# Design review: a minibinder for an LLM class flavin-dependent oxidoreductase

The binder covered a surface near the C-terminus of an LLM class flavin-dependent oxidoreductase from Alphaproteobacteria, made up mainly of a β-strand, the largely hydrophobic helix faces beside it and the tail of the chain. All structures and effects on binding described here were computed, not measured.

Target sequence: MPIASGRTIDMMAQYGLKAMVTLNGEKILDDVVRAFHDACHRHNRPTQLGEDMIWGAGVHLAETQEEAIRRLEPSHDERYKWFAPFGFVRYADEQGRTWGTPGAPSTVPTLREGVKQKAWFCGPAKEVIEGIKSIEARYPGLEDFMIHWAEGLPPHDFIEQLRWFAREVMPAFNRG

Starting binder, 73 residues: MKKGLNFIFPLKDENGKGFEIVLKNSNKKSKFKVFGEPKPPKDYKEAIELAKEIAEELQKENPDYPDYKIILI

Computed backbone of the complex, before any changes:
Amino acid sequence: MPIASGRTIDMMAQYGLKAMVTLNGEKILDDVVRAFHDACHRHNRPTQLGEDMIWGAGVHLAETQEEAIRRLEPSHDERYKWFAPFGFVRYADEQGRTWGTPGAPSTVPTLREGVKQKAWFCGPAKEVIEGIKSIEARYPGLEDFMIHWAEGLPPHDFIEQLRWFAREVMPAFNRG
Amino acid sequence: MKKGLNFIFPLKDENGKGFEIVLKNSNKKSKFKVFGEPKPPKDYKEAIELAKEIAEELQKENPDYPDYKIILI
């Protein structure tokens, strides 16, 4: 379901399929959102910007951002060494190049880079809310957010993350 | 006016099999379909019941999310 190419974007717009963009840096997210919007209009399926897209990002709650990053960073960075060559996670460098493509940086994308590029929201609920709202505000048609959890959490810690998110984050996104 | 968000909660068991709980806060219906919609395994009934229990717990904590949808992965 992730979109990787202009032809895939055009096909999904042509057939009226929801597009999913997840765990990508904000520049790449913006490129895909606008490409899908333009393709929908070309195929006479007019949409608002972000409409009929599923945007996904990582979330890890803790009392501070540094604590959230410290706890998650080892598992994130180790796991991404295995998946990034397949193009599933795209963080852009300063030149807009994604890891794993010709001319891209040789280093594996880190969690700190993912947080910087708004592919991950790590920290207290207030900062997670602000981060999600900063993306939501860009795309008036965006209605669907997919949460990606930290990999390898014990079941108890996973349930606590889910409950914490539901209690302290979700209420900030009620309809105005 | 800002719209609410629907939240999609992917849940996996220890074998990597799972489901998505969609808590809906929007009344707008999309004419677009999900690409490659997941097909449930024959014995997903227990997973569906667990997903419903979790969704109902989340709804109790978030009364502004009156609807949910379970999507198997």

The binder's first strand paired with the target's, with binder N6 and I8 forming backbone hydrogen bonds to target E143, F145 and I147. Binder F7 and F9 lay against target I147, F165 and M170, and a binder helix and several loops extended the interface. Each mutant was made from the best design so far, called the template.

## 1. K39E

K39E was predicted to improve binding, and the mutant became the template. Neither residue at this loop position held a steady contact with the target. Elsewhere, binder N25 moved its hydrogen bond from the backbone of target F173 to N174, binder E61 settled against target R163, and binder N62 left target M170. These indirect shifts did not clearly explain the gain.

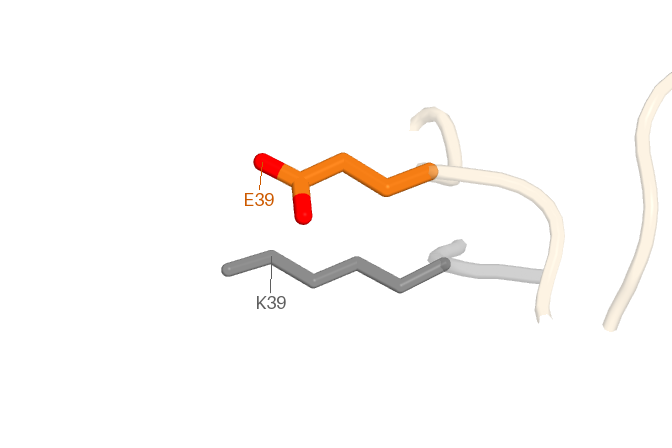
K39E, with the old binder overlaid on the new pose, the old side chain gray and the new one orange; target residues, blue in close-ups, were too distant to draw. Dashes in these pictures mark polar contacts in a single prediction; the description keeps to bonds found in a majority of the models.

## 2. L58Y

With L58Y the modelled interaction got weaker, so the template kept leucine. On the binder's helix, L58 had rested against target L162, whereas the mutant could not be placed reliably on the target. The larger, hydroxyl-bearing ring may have fitted poorly between the helices.

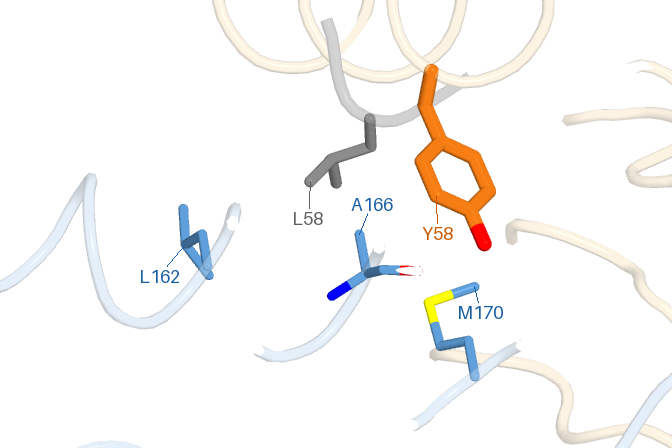
L58Y overlaid on the template's pose, with target L162, A166 and M170.

## 3. P10I

P10I was predicted to impair binding and was dropped. Proline, in the binder's first strand, had touched target M146; with isoleucine, the binding mode became uncertain. Although isoleucine generally suits strands, proline's compact ring and restricted backbone may have suited this spot better.

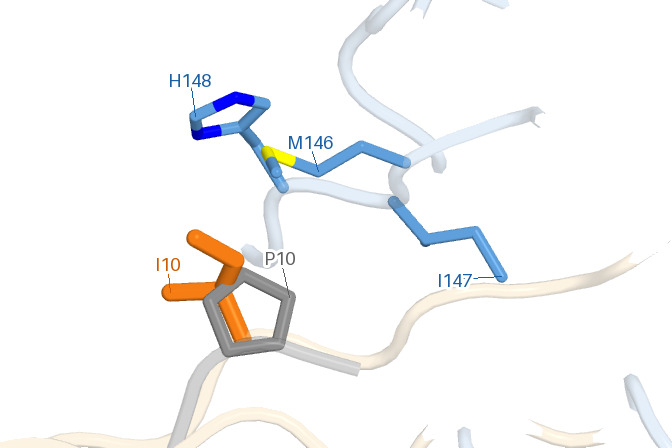
P10I beside target M146, I147 and H148.

## 4. K2M

K2M was predicted to be neutral, leaving the template unchanged. Near the binder's N-terminus, K2 had contacted target F173 and hydrogen-bonded to the backbone of A172, but sat close to the like charge of target K133. Methionine only grazed target K133, E136 and the tail. Relief from repulsion may have offset the lost contacts.

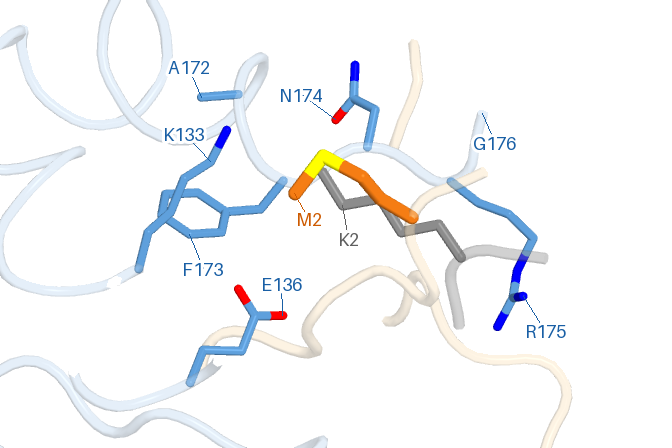
K2M with target K133, E136 and A172 through G176.

## 5. S26I

The S26I mutant was inferior by the score and was set aside. The binder's loop serine had hydrogen-bonded to target E143, and no dependable pose emerged without it. A branched hydrocarbon cannot form that bond and was probably a poor neighbor for the carboxylate.

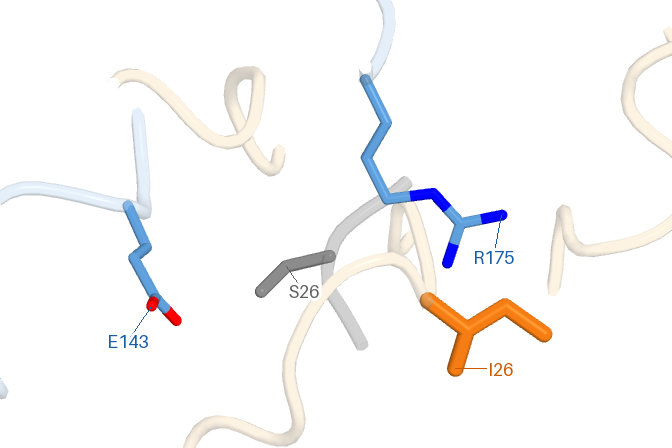
S26I superimposed on the template's pose, near target E143 and R175.

## 6. S30L

S30L was predicted to diminish binding, so serine stayed. Binder S30, also in a loop, had formed a hydrogen bond with target D52, while the mutant's placement was unresolved. Trading a small hydroxyl for hydrophobic bulk beside an acidic residue was a plausible cause.

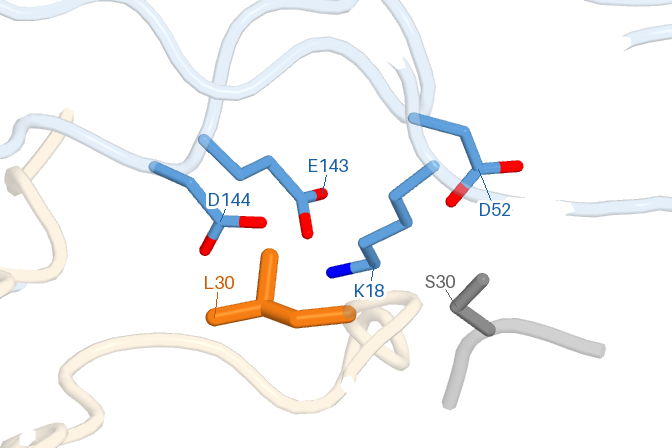
S30L laid onto the template's pose, with target K18, D52, E143 and D144.

## 7. L58W

L58W was predicted to be deleterious and was not kept. Leucine's contact with target L162 gave way to a complex with no trustworthy arrangement. Together with the tyrosine result, this suggested limited room for aromatic rings on this face of the binder's helix.

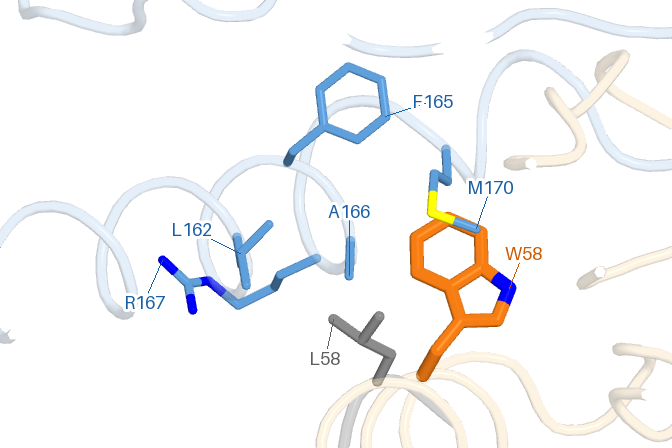
L58W overlaid on the template's pose, among target L162, F165, A166, R167 and M170.

## 8. G18K

The modelled interaction got stronger with G18K, which joined K39E in the template. Position 18, in the binder's second strand, had no persistent target contact before or after. Binder N25 gained packing against target R175 and a hydrogen bond to its backbone, while binder F35 lost contact with target M1. Replacing a flexible glycine may have steadied the strand, though the contacts did not establish this.

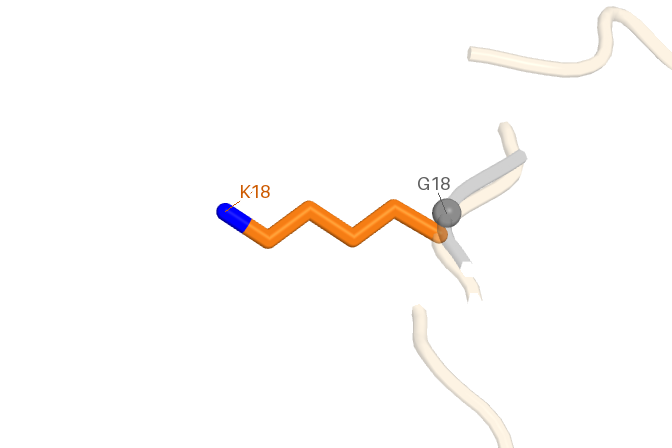
G18K, with no target residue near enough to draw.

## 9. L58E

L58E was predicted to impair binding severely and was rejected. In this template, binder L58 lay against target L162 and A166; the glutamate mutant found no reliable pose. Burying a charge there would probably be costly. All three replacements pointed to a preference for a medium-sized aliphatic side chain.

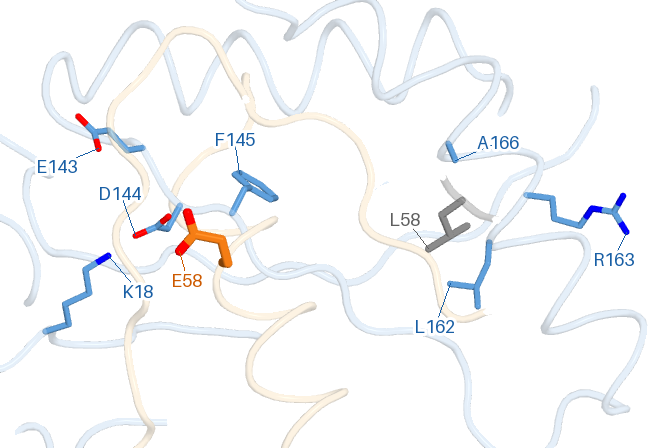
L58E placed on the template's pose, with target residues including L162, R163 and A166.

## 10. K3F

K3F was far inferior by the score, and the template retained lysine. In the binder's N-terminal loop, K3 had lain along target E143 and hydrogen-bonded to the backbone of target P140. With phenylalanine the pose was uncertain, perhaps because the ring offered this acidic patch neither a positive charge nor a hydrogen-bond donor.

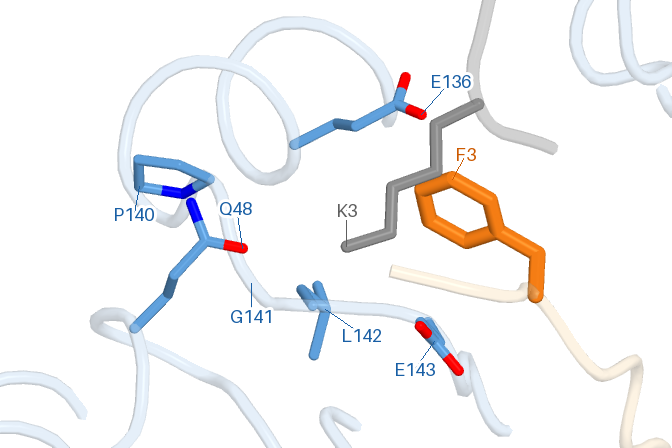
K3F overlaid on the template's pose, with target Q48, E136 and P140 through E143.

## 11. L11K

L11K weakened the modelled interaction and was discarded. At this position in the binder's first strand, lysine still touched target F158, as leucine had. However, packing was lost between binder N25 and target R175, and between binder F35 and target L17. A flexible, charged side chain was probably a poorer partner for the aromatic ring, even though the contact survived.

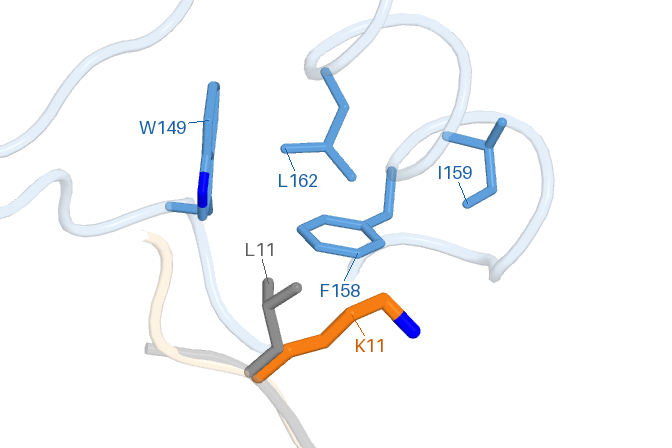
L11K with target W149, F158, I159 and L162.

## 12. F32Y

F32Y was predicted to boost binding, making the template K39E+G18K+F32Y. The binder's loop phenylalanine had nestled among target G16, L17, K18, F36, R45 and D52, yet tyrosine made no lasting target contact. Binder K33 also lost its backbone pairing with target K18, and binder F35 left target L17.

In the first strand, binder P10 gained a contact with target H148, and binder F9 lost one with target L162. The contacts did not explain the gain, but they suggested that the loop's secondary patch was dispensable.

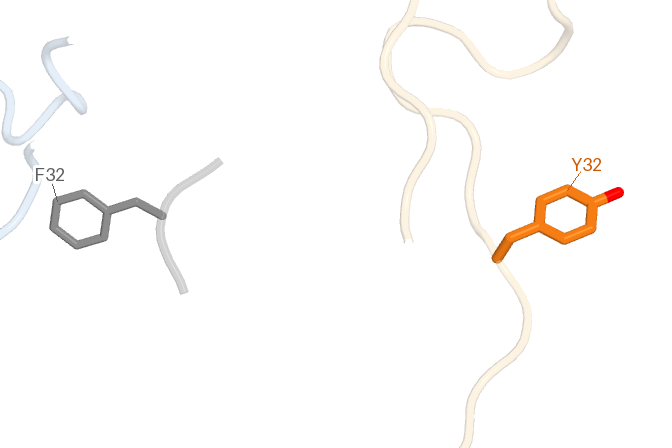
F32Y, with the old binder overlaid on the new pose and no target residue within drawing range.

## 13. K3I

The modelled interaction got much weaker with K3I, so the template stood. Binder K3 had by now formed a salt bridge with target E143, and the isoleucine mutant could not be positioned with confidence. Since aromatic and aliphatic replacements both fared badly, lysine's charged, hydrogen-bonding tip was the likely requirement.

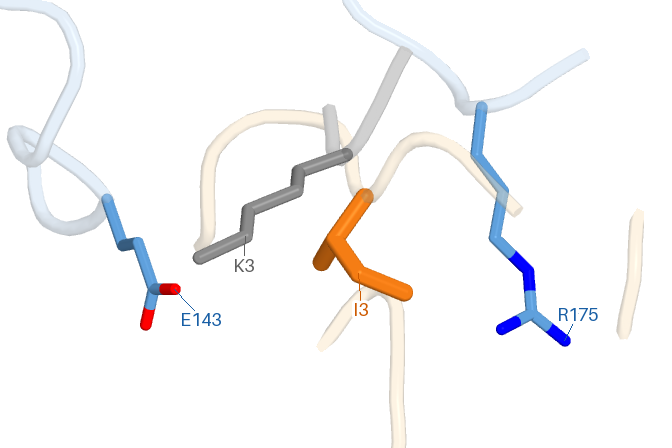
K3I with target E143 and R175.

## 14. N25D

N25D was about level by the score and was not adopted. Like asparagine, aspartate in this binder loop leaned on target N174 and R175 and hydrogen-bonded to the R175 backbone. Binder K2 lost its backbone bond to target G176, and binder P10 its contact with target H148. The similar shapes of the two side chains probably preserved the local fit.

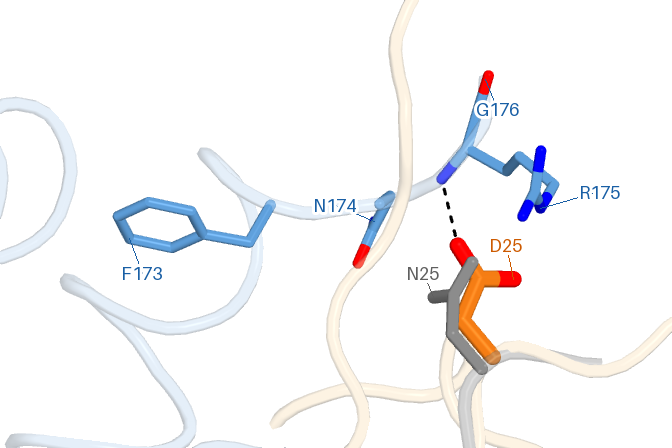
N25D beside target F173, N174, R175 and G176.

## 15. N62A

N62A was predicted to be beneficial and entered the template. Just past the binder's helix, asparagine had hydrogen-bonded to the backbone of target A166 and touched P171. Alanine instead sat against target A166 and M170. Binder L5 gained contact with target L142, and binder F9 with target L162 and M170, while binder P10 left target H148. A small nonpolar residue may have let the hydrophobic surfaces close together, outweighing the lost hydrogen bond.

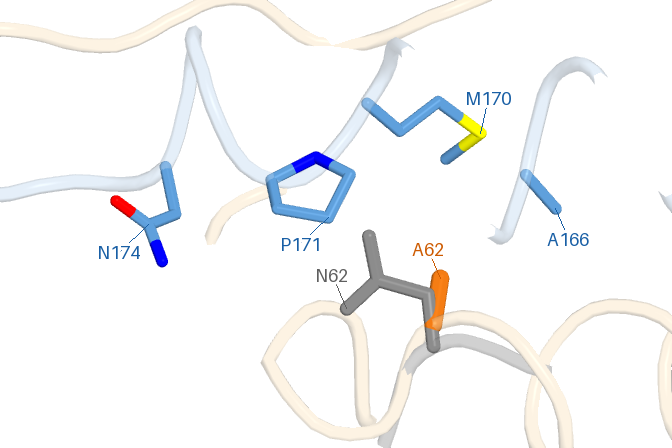
N62A with target A166, M170, P171 and N174.

## 16. P40A

P40A was predicted to be neutral and was not carried forward. Neither proline nor alanine in this binder loop engaged the target steadily, consistent with a position of little importance to the interface.

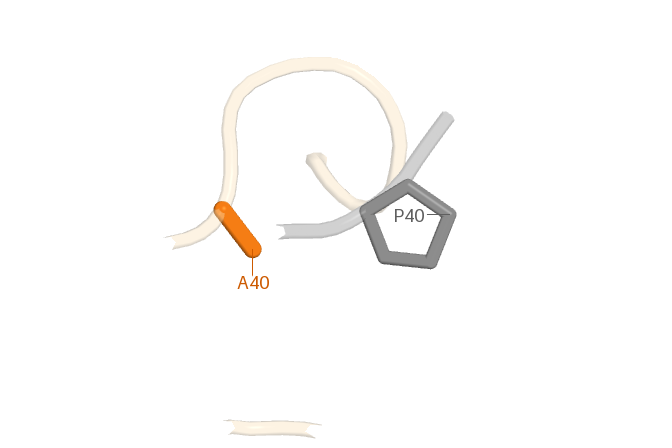
P40A, with the old binder laid onto the new pose and no target residue close enough to show.

## The final design and the target's preferences

The best design was G18K+F32Y+K39E+N62A. It was far superior to the start by the score, and its interface was predicted with confidence. Of the mutated residues, only A62 made steady contact with the target.

Final sequence: MKKGLNFIFPLKDENGKKFEIVLKNSNKKSKYKVFGEPEPPKDYKEAIELAKEIAEELQKEAPDYPDYKIILI

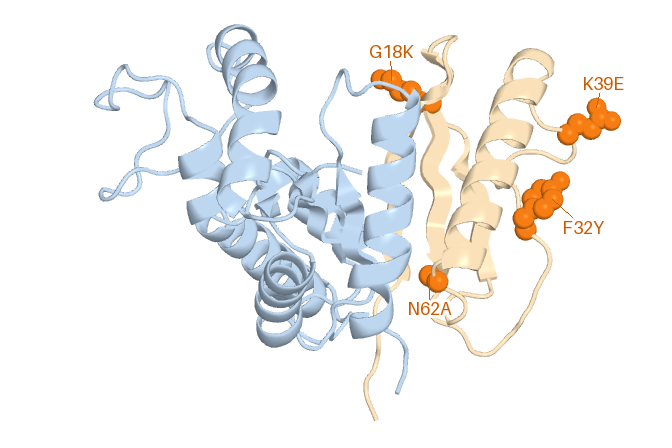
The final complex, with the target pale blue, the binder pale orange and the side chains that differ from the start as orange spheres.

The predictions favored a binder strand paired through N6 and I8 with target E143, F145 and I147, with binder L5, F7 and F9 covering the hydrophobic surface around target F145, F165, M170 and F173. These binder positions were never mutated, so their importance was inferred from contacts alone. The same held for binder E57 and E61, which formed salt bridges with target R163 and R167.

Among the binder positions tested, the predictions favored lysine at 3 beside target E143, proline at 10 against M146, leucine at 11 against F158, leucine at 58 against L162 and A166, and a small alanine at 62 against A166 and M170. They disfavored hydrophobic replacements for binder K3, bulk or negative charge at 58, isoleucine at 10 and lysine at 11. Serine was also preferred to larger aliphatic residues at 26 and 30, although neither serine remained in the final interface. Overall, the predictions favored a close-fitting hydrophobic center with polar edges, and did not require the secondary patch around target L17 and K18.